Student: The target is an HMA domain-containing protein from Ricinus communis: MDKVTLHIDGMACGGCAATVQKVLSGIEGVADAQVSHQTASAEITYDASKVQPATLASAVTQAGYPAK

The starting binder is a nanobody, numbered sequentially rather than by an antibody scheme: QVQLQESGGGLVQPGGSLRLSCAASGLIDSLKSMGWFRQAPGKEREFVAMIQLIIGRTDYADSVKGRFTISRDNGKNTVYLQMDSLKPEDTAVYYCAASTKILLGNYSPEKLDSWGQGTQVTVSS

Computed backbone of the complex, before any changes:
Amino acid sequence: MDKVTLHIDGMACGGCAATVQKVLSGIEGVADAQVSHQTASAEITYDASKVQPATLASAVTQAGYPAK
Amino acid sequence: QVQLQESGGGLVQPGGSLRLSCAASGLIDSLKSMGWFRQAPGKEREFVAMIQLIIGRTDYADSVKGRFTISRDNGKNTVYLQMDSLKPEDTAVYYCAASTKILLGNYSPEKLDSWGQGTQVTVSS
Repeated sequence: MDKVTLHIDGMACGGCAATVQKVLSGIEGVADAQVSHQTASAEITYDASKVQPATLASAVTQAGYPAK
Repeated sequence: QVQLQESGGGLVQPGGSLRLSCAASGLIDSLKSMGWFRQAPGKEREFVAMIQLIIGRTDYADSVKGRFTISRDNGKNTVYLQMDSLKPEDTAVYYCAASTKILLGNYSPEKLDSWGQGTQVTVSS
């Protein structure tokens, strides 16, 4: 399992972080996602054979939270 | 347990249009992806289109991009496949399929948890 940290804009509160965590945790290949609106980031544990960091960032961006 | 029911298939001339519908029922709260696959006689089931129900992302097979559009009904668990500019090579049984995961590429049939019975689409002059 690999780890990546994404920078995520637009999370104004814990509710936004919970939404982002639900999206990330639902993606095939993601084993764990820890999202913090306070640090504007997510630490993601994932299977690199199933999903790539750029794809994770794109999914969060499409949910309304620009990520890179 | 989820049940998927397709409708809207039929016979159409080249260049014509059809709209397929897939209605989901049962334990649908867990579904995160819905889409369409197709299987022509003697060929393997292949990906056509996918929509991610939470985030709204759509993906298409290269062979159908610009001609097919996947969409969903607001407040209902129905997805649609609008098929325009149909070609004879689009002739196949079209299957609705669904997954409890957000699928973001590599749409092989084994990643889908639920399947419909299929609807025949025939494009012939």

Which site are we looking at?

Tutor: Target helix residues K22, V23, G26, T55, A59, Q62 and A63, plus loop residues I27 and E28. All structures and binding effects here are computed, with nothing measured. The starting design, our first reference, has no reliable placement on the target.

Student: What about K to R at position 101 and L to R at position 104, in the binder's CDR3?

Tutor: Neither original residue has a dependable contact. Computed binding goes down, and the placement stays unresolved, so contacts offer no explanation.

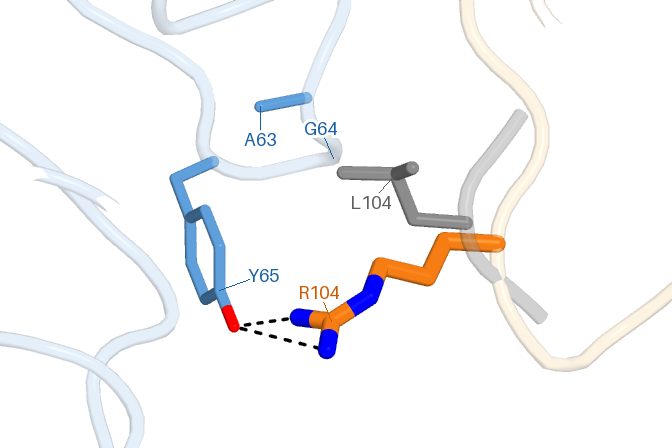
L to R at position 104 near target A63, G64 and Y65, with the old binder overlaid on the new pose (old side chain gray, new orange, target blue). Each close-up shows one of several predicted models, with close polar atoms joined by dashes; the description keeps to bonds found in a majority of the models.

Student: And I to L at position 54, in CDR2?

Tutor: I54 has no established partner either. This variant scores far above the start and becomes the reference. The binder now has a credible pose, with L54 against target K22. Moving the side chain's branch point probably improves its fit along the lysine's hydrocarbon stem.

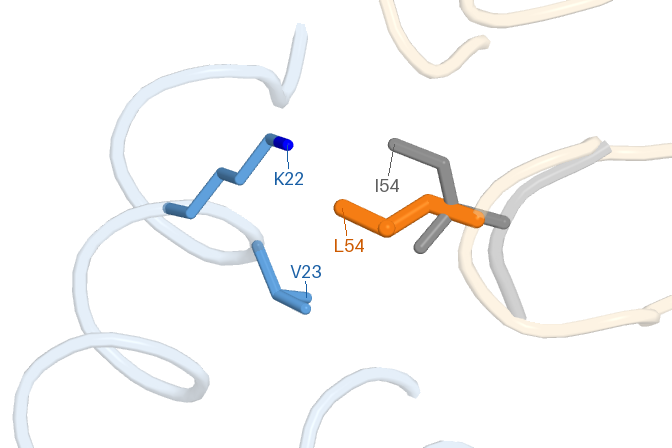
I to L at position 54, with target K22 and V23.

Student: What of I to T at position 102, S to T at position 108 and L to M at position 112?

Tutor: In CDR3, I102 rests against target V23, G26 and I27, with backbone-to-backbone hydrogen bonds to G26 and E28. S108 and L112 make no lasting contact. The combination is predicted to be beneficial and is carried forward. T102 keeps those bonds but packs only against I27, while T108 and M112 stay off the interface. No edit can be credited alone.

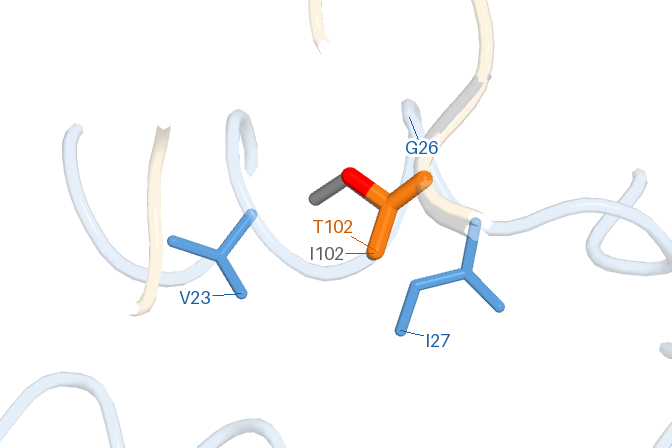
I to T at position 102, with target V23, G26 and I27.

Student: How does L to P at position 104 fare?

Tutor: L104 lies against target I27 and T55. Computed binding drops sharply, and the pose becomes uncertain. Proline shortens the side chain and constrains the backbone, either of which could unseat CDR3.

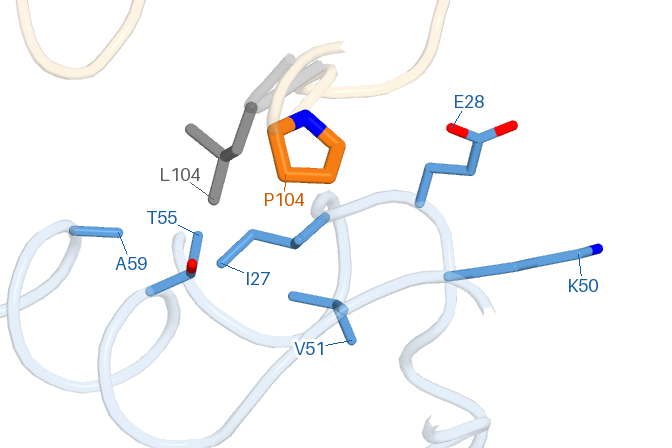
L to P at position 104, with target I27, E28, K50, V51, T55 and A59.

Student: Suppose we make L to I at both positions 103 and 104?

Tutor: L103 leans on target E28, and L104 on I27 and T55. The variant is far inferior by the score. I103 only grazes E28, and I104 keeps T55 but loses I27. Branching nearer the backbone may cost the reach these contacts need.

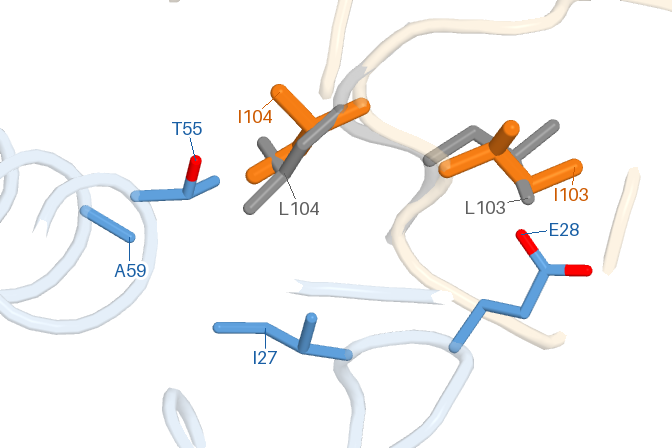
L to I at positions 103 and 104, with target I27, E28, T55 and A59.

Student: What happens with R to Q at position 57 and Y to I at position 107?

Tutor: R57, in CDR2, sits against target Q62, while Y107, in CDR3, has no consistent partner. Computed binding goes up greatly, making this the reference. Q57 hydrogen-bonds to Q62, binder I55 trades target V23 for Q62, and I107 stays clear of the target. Glutamine amides can both donate and accept hydrogen bonds, so their pairing plausibly helps, though the edits are not separated.

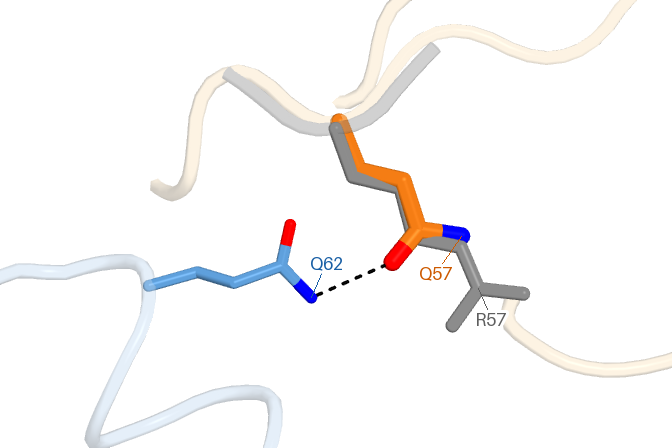
R to Q at position 57, with target Q62.

Student: Consider K to S at position 32, L to T at position 54 and I to Q at position 55.

Tutor: K32, in CDR1, touches target G26. L54 now covers K22 and V23, and I55 meets A59 and Q62. The set is predicted to be strongly deleterious, with no trustworthy pose. Losing nonpolar surface is a likely cause, though the blame cannot be divided.

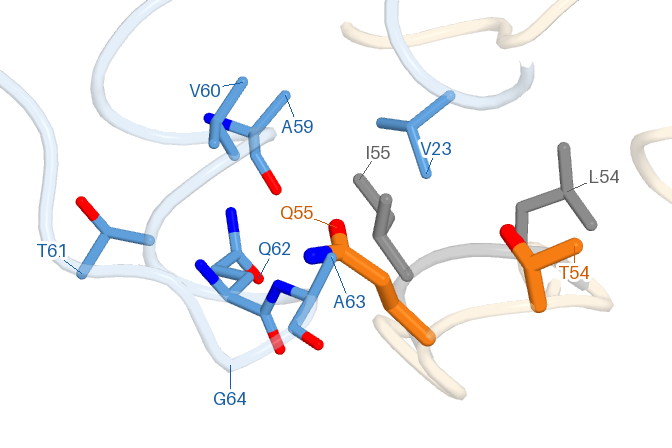
I to Q at position 55 and L to T at position 54, overlaid on the reference pose with target V23 and A59 through G64.

Student: And L to D at position 103?

Tutor: L103 rests on target E28. The variant scores far below the reference and has no settled placement. Aspartate removes nonpolar contact and probably repels the negatively charged glutamate.

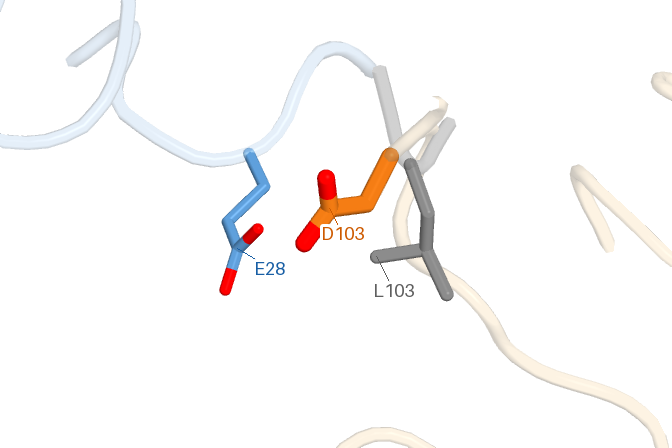
L to D at position 103, overlaid on the reference pose with target E28.

Student: How about Q to Y at position 57, T to W at position 102 and L to H at position 103?

Tutor: Q57 bonds to target Q62, T102 to the backbone of G26 and E28, and L103 touches E28. Computed binding goes down steeply, leaving the pose in doubt. The rings may crowd these close contacts, but none is tested alone.

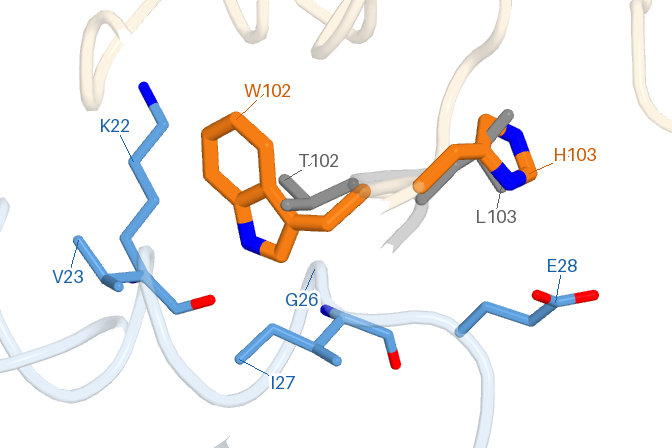
T to W at position 102 and L to H at position 103, overlaid on the reference pose with target K22, V23, G26, I27 and E28.

Student: What does L to I at position 104 do by itself?

Tutor: L104 spans target I27 and T55. By the score, isoleucine is far inferior. Again it retains only T55, and binder I55 also loses Q62. Since the two side chains are isomers, shape seems to matter beyond hydrophobicity.

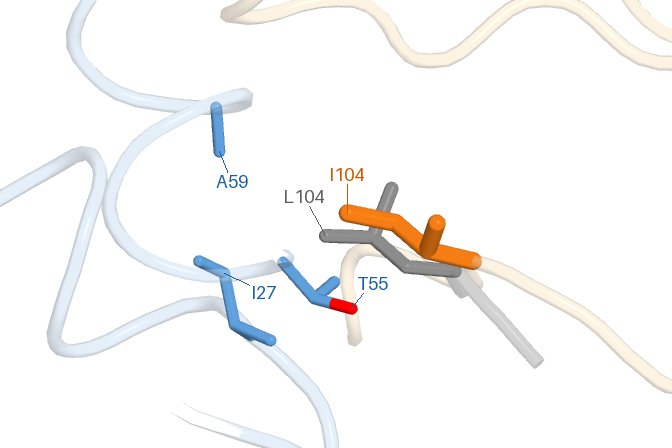
L to I at position 104, with target I27, T55 and A59.

Student: And T to V at position 102?

Tutor: T102 lies against target I27 alongside its backbone bonds. Computed binding falls a long way, and the placement becomes unreliable. Valine swaps a hydroxyl for a methyl, yet isoleucine also lacks that hydroxyl and holds a pose in an earlier reference. The contacts leave this unexplained.

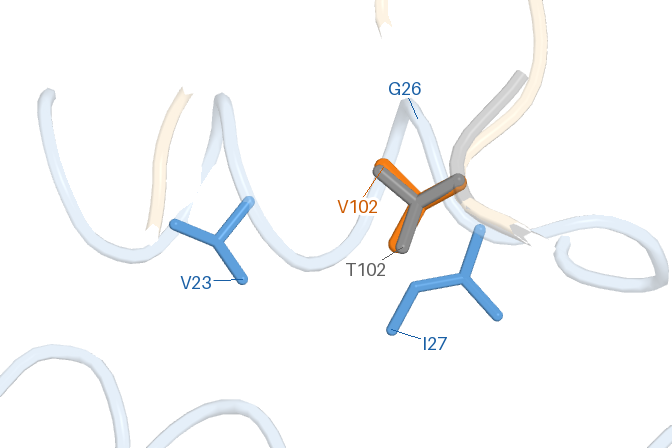
T to V at position 102, with target V23, G26 and I27.

Student: What about K to L at position 32?

Tutor: K32 contacts target G26. The edit is predicted to be highly deleterious, although L32 keeps G26 and adds K22. The contacts do not account for this, and an added one is evidently no guarantee of a gain.

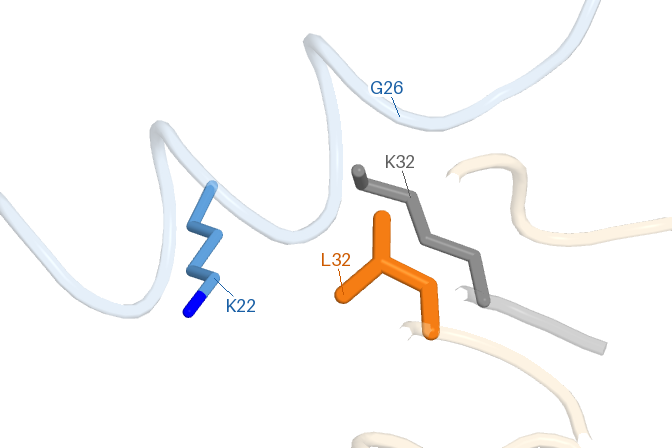
K to L at position 32, with target K22 and G26.

Student: Take L to Q at position 54 with I to T at position 55.

Tutor: L54 sits on target K22 and V23, and I55 on A59 and Q62. The pair scores well below the reference, with no dependable pose. Polar groups probably suit this patch poorly, since burying them costs their bonds to water.

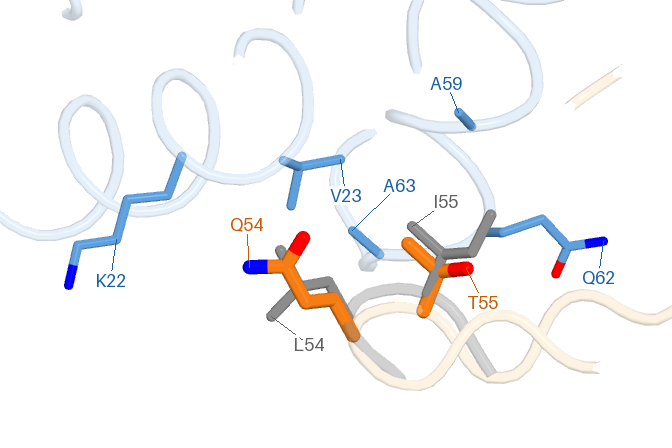
L to Q at position 54 and I to T at position 55, with target K22, V23, A59, Q62 and A63.

Student: What comes of I to W at position 55, K to R at position 101 and T to W at position 102?

Tutor: I55 touches target A59 and Q62, K101 lies along E28, and T102 holds the G26 to E28 stretch. Computed binding goes down heavily, and no clear placement emerges. Tryptophan's bulk could be responsible, but arginine may contribute.

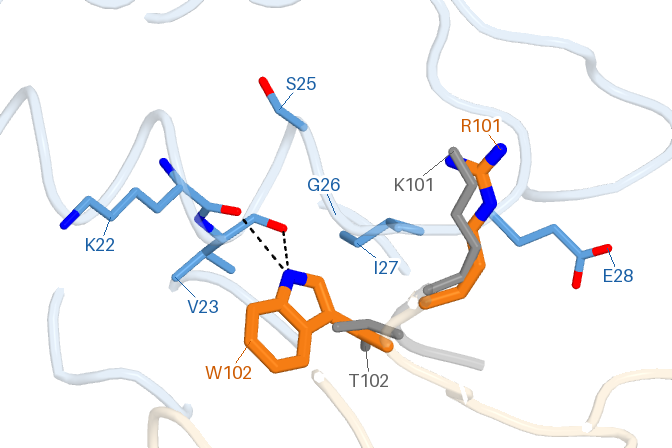
K to R at position 101 and T to W at position 102, with target K22, V23 and S25 through E28.

Student: And L to R at position 54, T to D at position 100 and L to V at position 103?

Tutor: L54 meets target K22 and V23, T100 in CDR3 just brushes G26, and L103 meets E28. This variant is much inferior by the score, its pose undetermined. Arginine might repel K22 and valine fall short of E28, though neither effect is isolated.

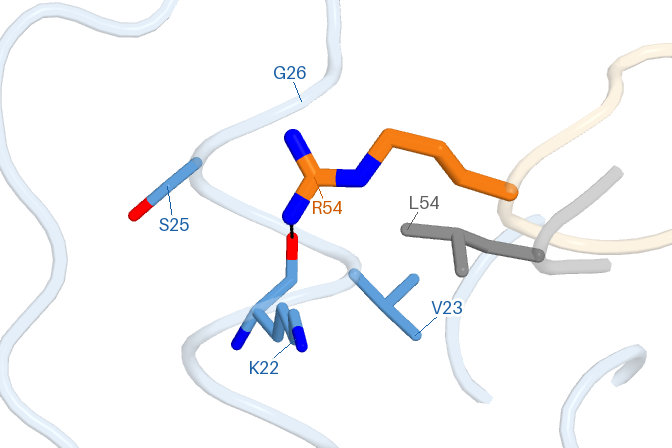
L to R at position 54, with target K22, V23, S25 and G26.

Student: How does K to S at position 111 compare?

Tutor: K111, in CDR3, lies against target E28 and forms a salt bridge with it. The variant scores far below the reference. S111 hardly reaches E28, and binder I55 loses Q62. Short, uncharged serine cannot maintain the charge pair, which likely explains the drop.

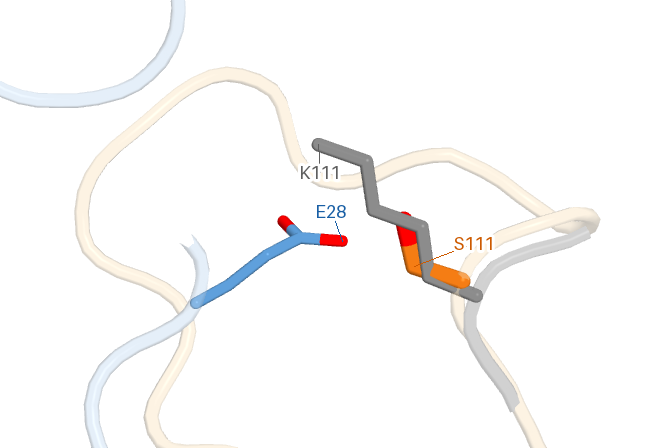
K to S at position 111, with target E28.

Student: What about I to L at position 55 with T to Q at position 102?

Tutor: I55 contacts target A59 and Q62, while T102 touches I27 and bonds to the neighboring backbone. Together the edits are predicted to be very deleterious, and the pose is uncertain. Both remove a branch next to the backbone, which may alter the fit, but either could be responsible.

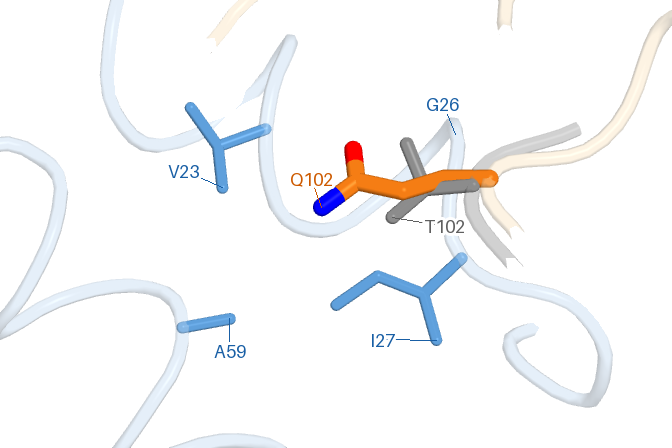
T to Q at position 102, with target V23, G26, I27 and A59.

Student: Which design is best overall?

Tutor: The reference carrying L54, Q57, T102, I107, T108 and M112. It scores far above the start and has a confidently predicted interface: QVQLQESGGGLVQPGGSLRLSCAASGLIDSLKSMGWFRQAPGKEREFVAMIQLLIGQTDYADSVKGRFTISRDNGKNTVYLQMDSLKPEDTAVYYCAASTKTLLGNITPEKMDSWGQGTQVTVSS

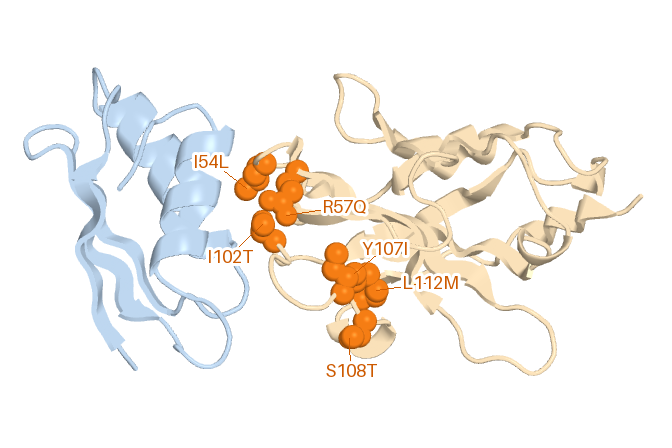
The final complex, with the target pale blue, the binder pale orange and side chains that differ from the start as orange spheres.

Student: So what does this target want from a binder?

Tutor: In CDR2, the predictions favor leucine at 54 against target K22 and V23, isoleucine at 55 against A59 and Q62, and glutamine at 57 bonding to Q62. In CDR3, they favor threonine at 102, its backbone paired with target G26 and E28, and leucine at 104 reaching I27 and T55. Binder K101, L103 and K111 surround target E28, with K111 supplying the salt bridge, and CDR1 is best left with lysine at 32 beside G26.

They disfavor an acid at 103, proline at 104 and losing the lysine at 111. Polar residues at 54 and 55 and tryptophan at 102 also look unfavorable, though only tested in combinations. Even conservative swaps, such as isoleucine at 104 or valine at 102, sharply lower computed binding.